# Mutating a minibinder against DnrO

The starting design is a helical minibinder of 79 residues that lays its first and third helices against the DnrO protein from Rhodocyclales. Every structure and outcome described here is computed, and none is measured.

Target sequence: MRPNLVAMSAVAAFAFTTMAASAMPAGSSELPANNGSAATEAARGWKTDQRVRSGIDAIRGAIDAVRSTPPDAAQLESLGHRIESRVSLLLALCTDRTAAERHLRMLLAEMADGTDLMRHAAKVEARRMGLLKVVQALNLYGVLFQHPGWRALDETIDLPAP

Starting binder: MLTEEEKKKRVKSLARALIRSNKIRQKYLKGEVDGSSEELAEVLKELGMDPSEAEENVLELFYAISAKVRELVKETFES

Structure prediction before any mutation:
Amino acid sequence: MRPNLVAMSAVAAFAFTTMAASAMPAGSSELPANNGSAATEAARGWKTDQRVRSGIDAIRGAIDAVRSTPPDAAQLESLGHRIESRVSLLLALCTDRTAAERHLRMLLAEMADGTDLMRHAAKVEARRMGLLKVVQALNLYGVLFQHPGWRALDETIDLPAP
Amino acid sequence: MLTEEEKKKRVKSLARALIRSNKIRQKYLKGEVDGSSEELAEVLKELGMDPSEAEENVLELFYAISAKVRELVKETFES
Repeated sequence: MRPNLVAMSAVAAFAFTTMAASAMPAGSSELPANNGSAATEAARGWKTDQRVRSGIDAIRGAIDAVRSTPPDAAQLESLGHRIESRVSLLLALCTDRTAAERHLRMLLAEMADGTDLMRHAAKVEARRMGLLKVVQALNLYGVLFQHPGWRALDETIDLPAP
Repeated sequence: MLTEEEKKKRVKSLARALIRSNKIRQKYLKGEVDGSSEELAEVLKELGMDPSEAEENVLELFYAISAKVRELVKETFES
């Protein structure tokens, strides 16, 4: 009765997440945590490649271009395709075995997981959950990486109206 | 078989759990909390996850929560 569970177990066993990436401290952990805000701003996160920053900015731009609040199912499907394409390009840039690139690949995988819901879920509420996963991965990117001008995205995408 | 209203309530609850999980993850990445947070244990309990199965690595735990939420959302609407 468990043949399908084997496939699900394989999905849950991300080899990337079990690598020694945990030996690298969380985002700003290379940096002293006890300083004032000015020092924290200056010392935060891993440096980024311009091509990575451009790819992330393209994903943000695609999200910002959606005018509906909340987005409808067709908008979420189209947005999911655009984000998925950018995620694939970004993954192709991650060729090193550095801790920074391991974490970036993990965040990109979370975004891909979100785009799968955005593109394929039957109900718009589930598609909006996919977008929430992408937005949260972007905000985690902003904690872990230096990205000039970064501002956190709004995570209050409410699936049901109040 | 859930009604459409019950499915929407479940998805809203799952979204709130995911939001809470990621706020805890951000605090963890900033060094403001550790992996023994009671708030994190509550999120795991809400999702039907056993903390002992996912405590090997705190970052791995957060990814497992995100994956679990996705599974439960799909189950809610595909069942």

Helix 1 runs along target E125, M129, L132, Q136 and V143. Helix 3 lies against target M106, E110, D113, L117 and K133. Each round mutates the parent, meaning the best design so far, and is judged against it.

## Round 1: V73I

V73I, in helix 3, is predicted to be harmful. The parent's valine packs against target A126 and M129, whereas the variant yields no reliable pose. The site may lack room for an extra methylene, but without a dependable structure that is a guess. Valine stays.

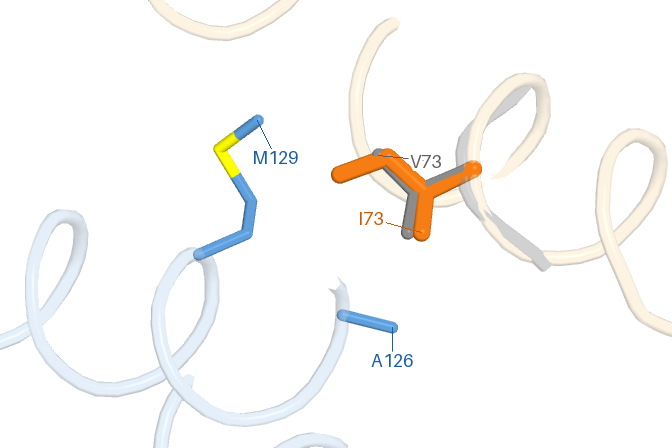
V73I overlaid on the parent's pose near target A126 and M129, with the old side chain gray, the new one orange and target residues blue. Each close-up shows one of several predicted models, with close polar atoms joined by dashes; the text follows the consensus of the predictions, so the two can differ.

## Round 2: L18F

L18F, in helix 1, is predicted to boost binding. Leucine touches target L132 and Q136; phenylalanine keeps both and also reaches M129 and K133. The broad ring probably covers this patch more fully, including the nonpolar stems of the lysine and glutamine. The binder also shifts, letting its R70 hydrogen-bond to the backbone of target D113. This variant becomes the parent.

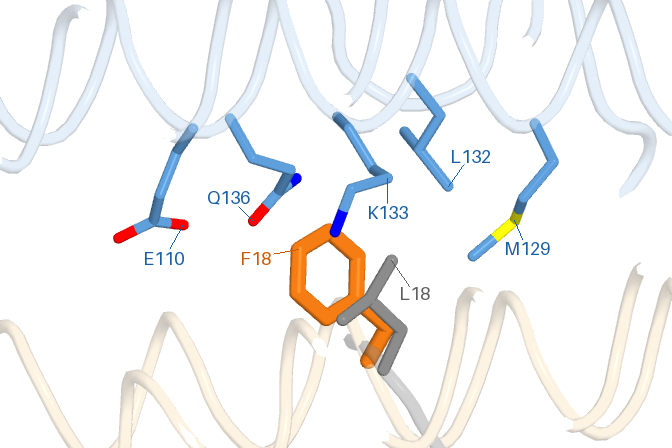
L18F with target E110, M129, L132, K133 and Q136.

## Round 3: R25M/A64E

Together, R25M in helix 1 and A64E in helix 3 are predicted to be very helpful. Arginine forms a salt bridge with target E110 and leans on L140, while methionine makes no lasting contact. Position 64 has none before or after.

The gain may come from the changed pose, in which binder I19 and N22 reach target E155 and binder L59 meets target L144. Neither mutation can be credited alone, and both are carried forward.

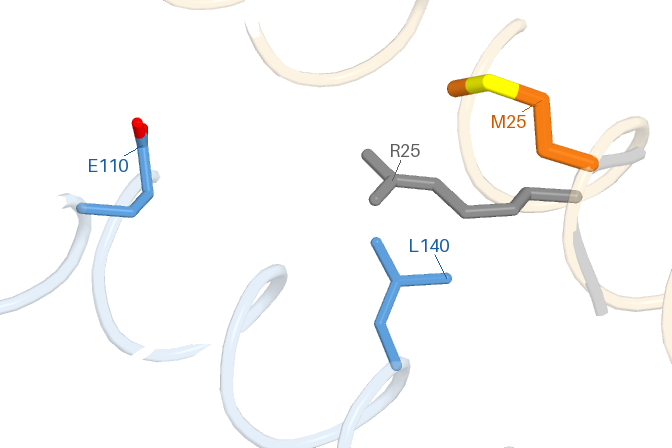
R25M with target E110 and L140.

## Round 4: S66D

S66D, in helix 3, is predicted to diminish binding sharply. Serine hydrogen-bonds to target E110 and K133. Aspartate makes a salt bridge with K133, but brings its negative charge close to target E110 and D113. Binder R70 also loses its hydrogen bond to the D113 backbone. Repulsion likely outweighs the new ion pair, whereas a neutral hydroxyl can serve acidic and basic neighbours alike. Serine is kept.

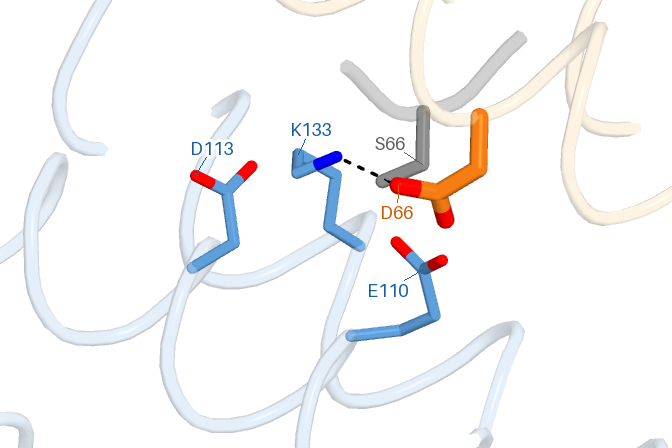
S66D with target E110, D113 and K133.

## Round 5: N22T

N22T, in helix 1, is predicted to be harmless, though no improvement. Asparagine hydrogen-bonds to target Q136 and E155 and packs against Q136 and L140. Threonine holds only Q136, and binder Q26 loses its own bond to E155. These links to E155 seem dispensable, perhaps because water can replace them. The parent is unchanged.

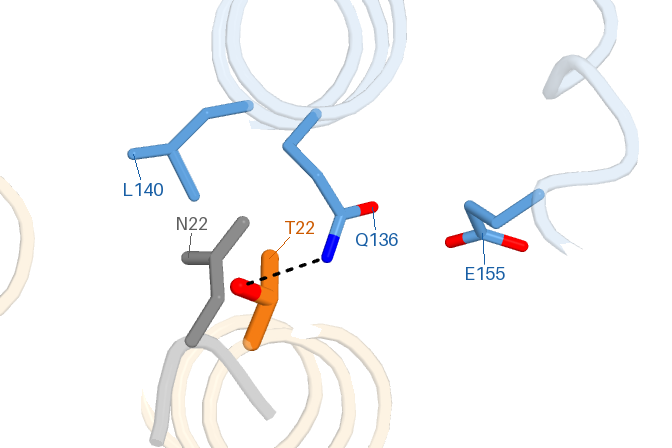
N22T with target Q136, L140 and E155.

## Round 6: R16Q/N22S

The helix 1 pair R16Q/N22S leaves predicted binding about level. Neither residue at position 16 engages the target consistently. Of asparagine's contacts, serine retains just a hydrogen bond to target Q136. As the pose shifts, binder L59 gains target L140, while binder L29 and F62 lose target L144 and E110, respectively. As with threonine, a small polar residue appears sufficient at 22. Neither mutation is adopted.

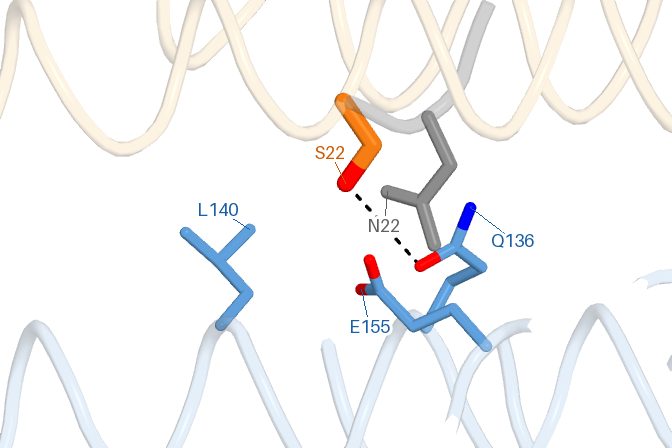
N22S with target Q136, L140 and E155.

## Round 7: L59N

For L59N, in helix 3, the prediction is little change. Leucine rests against target H103 and L144. Asparagine gives up L144, but touches target L31 and hydrogen-bonds to H103. Elsewhere, binder F62 gains target A137 and binder N22 loses its bond to target E155. Polar contact may offset the lost hydrophobic packing. The parent keeps leucine.

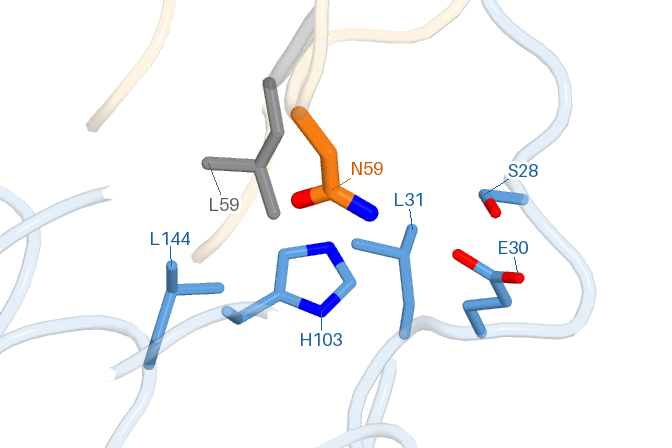
L59N with target S28, E30, L31, H103 and L144, the old binder overlaid on the new pose.

## Round 8: R70I

R70I, in helix 3, is predicted to be harmless. Arginine forms salt bridges with target D113 and D116, bonds to the D113 backbone and lies against L117. Isoleucine abandons the polar interactions and packs against target L117 and K133. Other contacts rearrange, with binder A15 settling on target M129 and binder V11 leaving target E125. Nonpolar packing can apparently stand in for these salt bridges, but with no net gain, arginine remains.

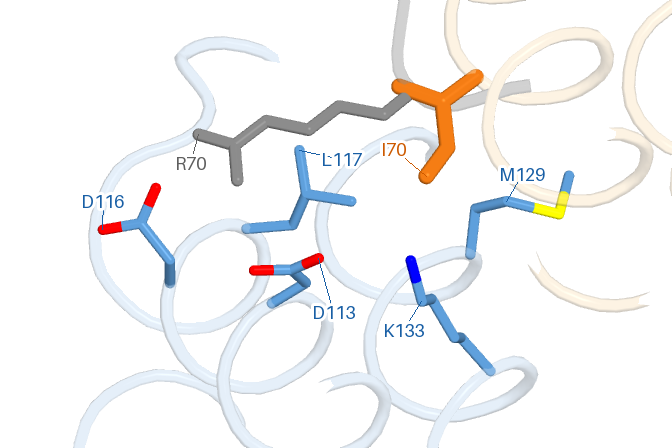
R70I with target D113, D116, L117, M129 and K133.

## Round 9: F77Y

Predicted binding hardly moves with F77Y, at the end of helix 3. Phenylalanine sits against target K123 and E125, and tyrosine against K123 and A126. The added hydroxyl finds no hydrogen-bond partner on the target, which may explain why the rings perform alike. Phenylalanine is retained.

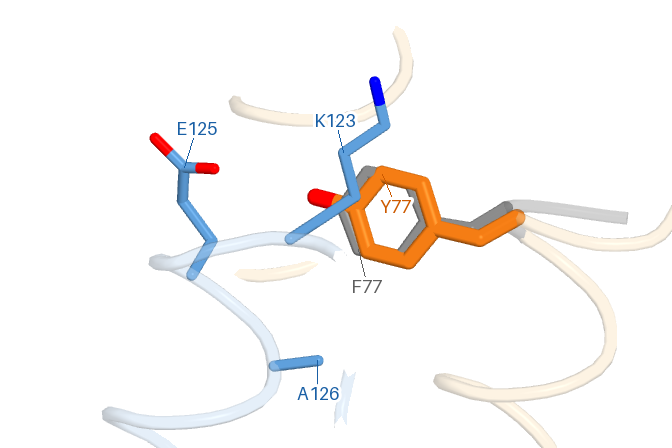
F77Y with target K123, E125 and A126, the old binder overlaid on the new pose.

## Round 10: K30D

K30D, at the end of helix 1, is predicted to diminish binding. Lysine packs against target V143, and a backbone hydrogen bond links it to target R44. Aspartate loses that bond and only grazes V143. A short carboxylate side chain is probably a poor substitute for lysine's long hydrocarbon stem beside a valine. The mutation is dropped.

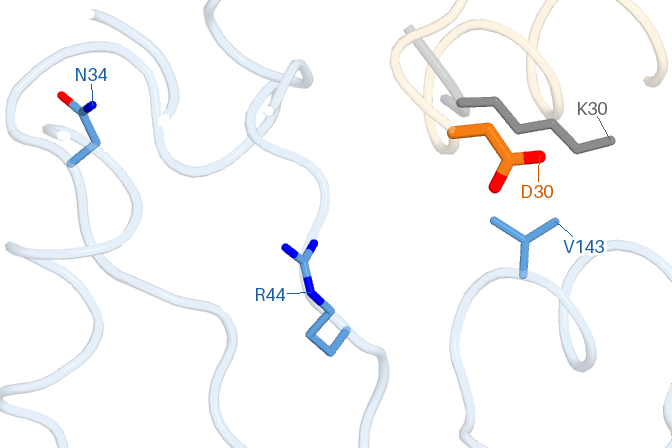
K30D with target N34, R44 and V143.

## Round 11: E60H

E60H, in helix 3, is predicted to be neutral. Glutamate only brushes target M106, and histidine has no persistent contact, so there seems to be little at stake here. The parent stands.

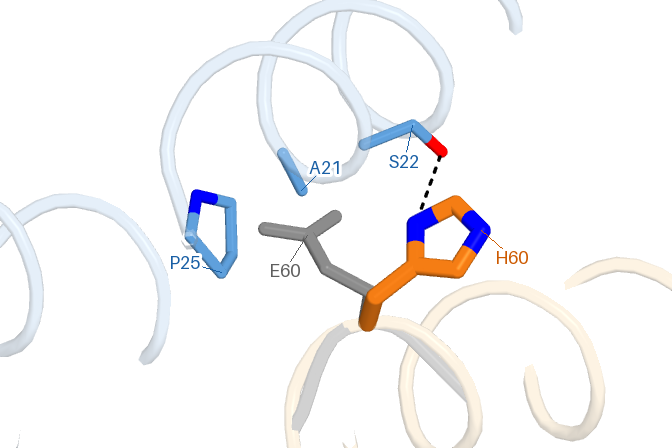
E60H with target A21, S22 and P25, the old binder overlaid on the new pose.

## Round 12: A15L/R70H

A15L in helix 1 combined with R70H in helix 3 is predicted to be very harmful. Alanine just reaches target M129, L132 and L159, and leucine packs against them all. Histidine keeps target L117 but loses arginine's interactions with D113 and D116. Binder V11 also leaves target E125.

R70I shed the same salt bridges without penalty, so their loss alone is an unlikely explanation. Leucine may crowd its site, or histidine may pack less well than isoleucine. This round cannot separate the two, and both are discarded.

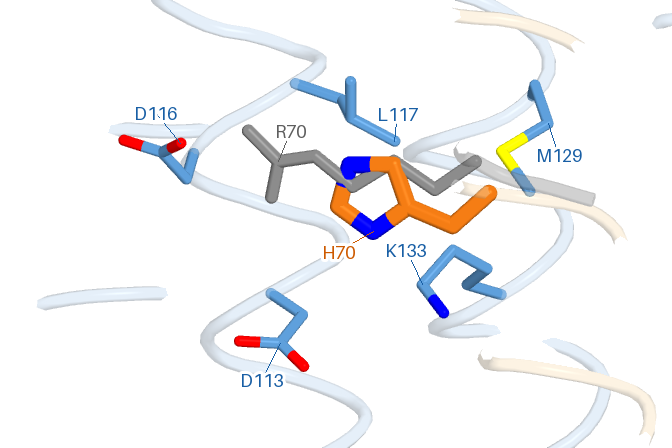
R70H with target D113, D116, L117, M129 and K133.

## Round 13: Y63L

Y63L, in helix 3, is predicted to be helpful. Tyrosine contacts target M106 and L107, while leucine contacts V6, M106 and E110. In the shifted pose, binder L59 leaves target L144 and gains M106 and L107, and binder F62 gains target A137. Binder V11 and N22 let go of target E125 and E155, respectively. The smaller side chain plausibly lets helix 3 settle better on this hydrophobic patch. The variant is the new parent.

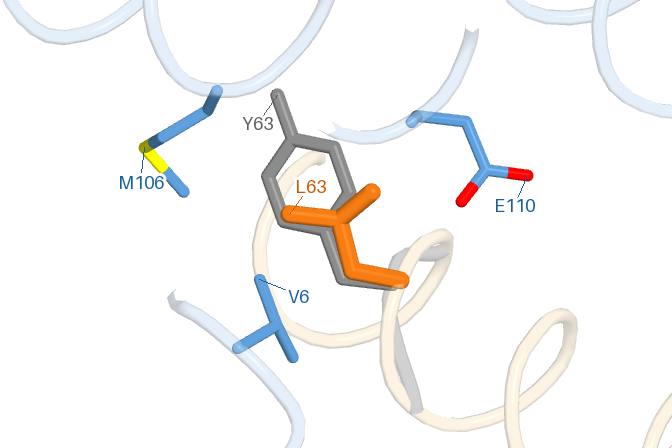
Y63L with target V6, M106 and E110, the old binder overlaid on the new pose.

## Round 14: Q26E

Q26E, in helix 1, is predicted to neither boost nor diminish binding. Glutamine packs against target N139 and V143 and hydrogen-bonds to E155. Glutamate keeps only V143 and places like charge near E155, while binder N22 regains its bond to that residue. E155 lies in a loop, which may accommodate the charge more easily than the helical acids of round 4. Glutamine stays.

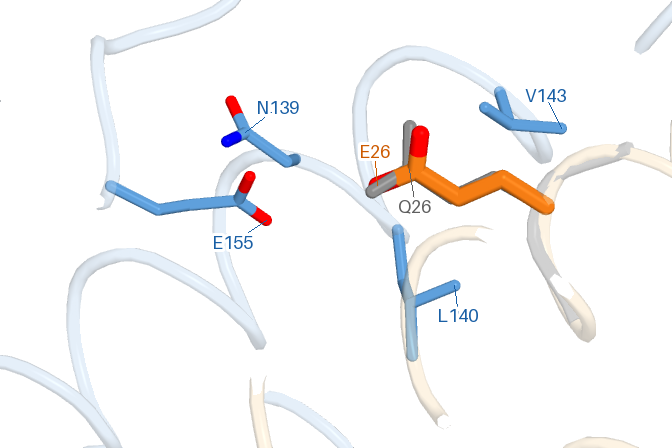
Q26E with target N139, L140, V143 and E155, the old binder overlaid on the new pose.

## Round 15: K23R/L63I

K23R in helix 1 with L63I in helix 3 is predicted to be harmless, without benefit. Lysine scarcely reaches target E155, whereas arginine forms a salt bridge with it. Isoleucine keeps target M106 and E110 but loses V6. Binder F18 and N22 gain hydrogen bonds involving backbone at target Q136. The mutations could each be neutral or could cancel, and neither is kept.

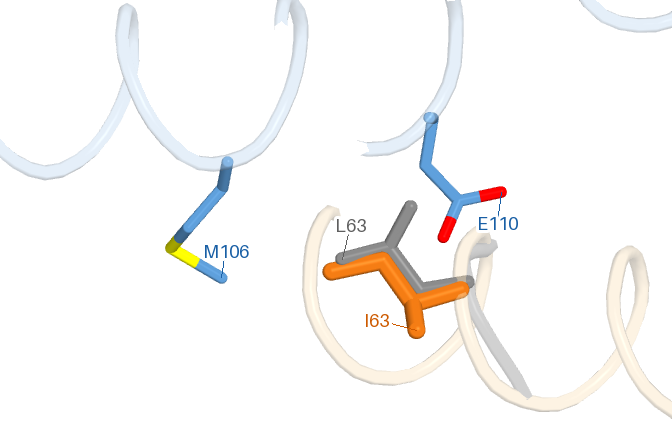
L63I with target M106 and E110, the old binder overlaid on the new pose.

## The final design: L18F/R25M/Y63L/A64E

The best design overall comes from round 13. It has a confidently modelled interface and is predicted to bind far better than the start.

Final binder: MLTEEEKKKRVKSLARAFIRSNKIMQKYLKGEVDGSSEELAEVLKELGMDPSEAEENVLELFLEISAKVRELVKETFES

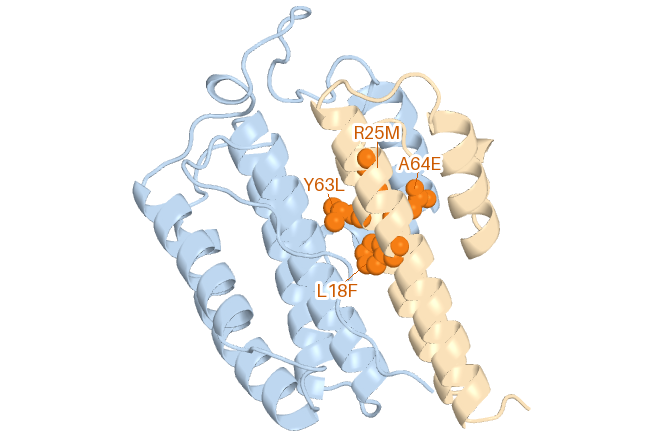
The final complex, with the target pale blue, the binder pale orange and side chains that differ from the start as orange spheres.

## What this target wants

The predictions favor nonpolar packing along both helices. On helix 1, that means phenylalanine at 18 against target M129, L132, K133 and Q136, and a long side chain such as lysine at 30 beside target V143. On helix 3, they favor leucine over tyrosine at 63 against target M106, valine at 73, and an aromatic ring at 77. Binder I19, L29, F62 and V69 add packing but were never varied.

Position 66 does best with its small, neutral serine between target E110 and K133. Position 70 accepts arginine or isoleucine, 59 accepts leucine or asparagine, and 22 accepts several small polar residues. Extra bonds to target E155 bring no evident reward. R25M/A64E is favored as a pair, although neither residue holds the target directly.

The changes to avoid, by these predictions, are aspartate at 66 or 30, isoleucine at 73, and the combination A15L/R70H.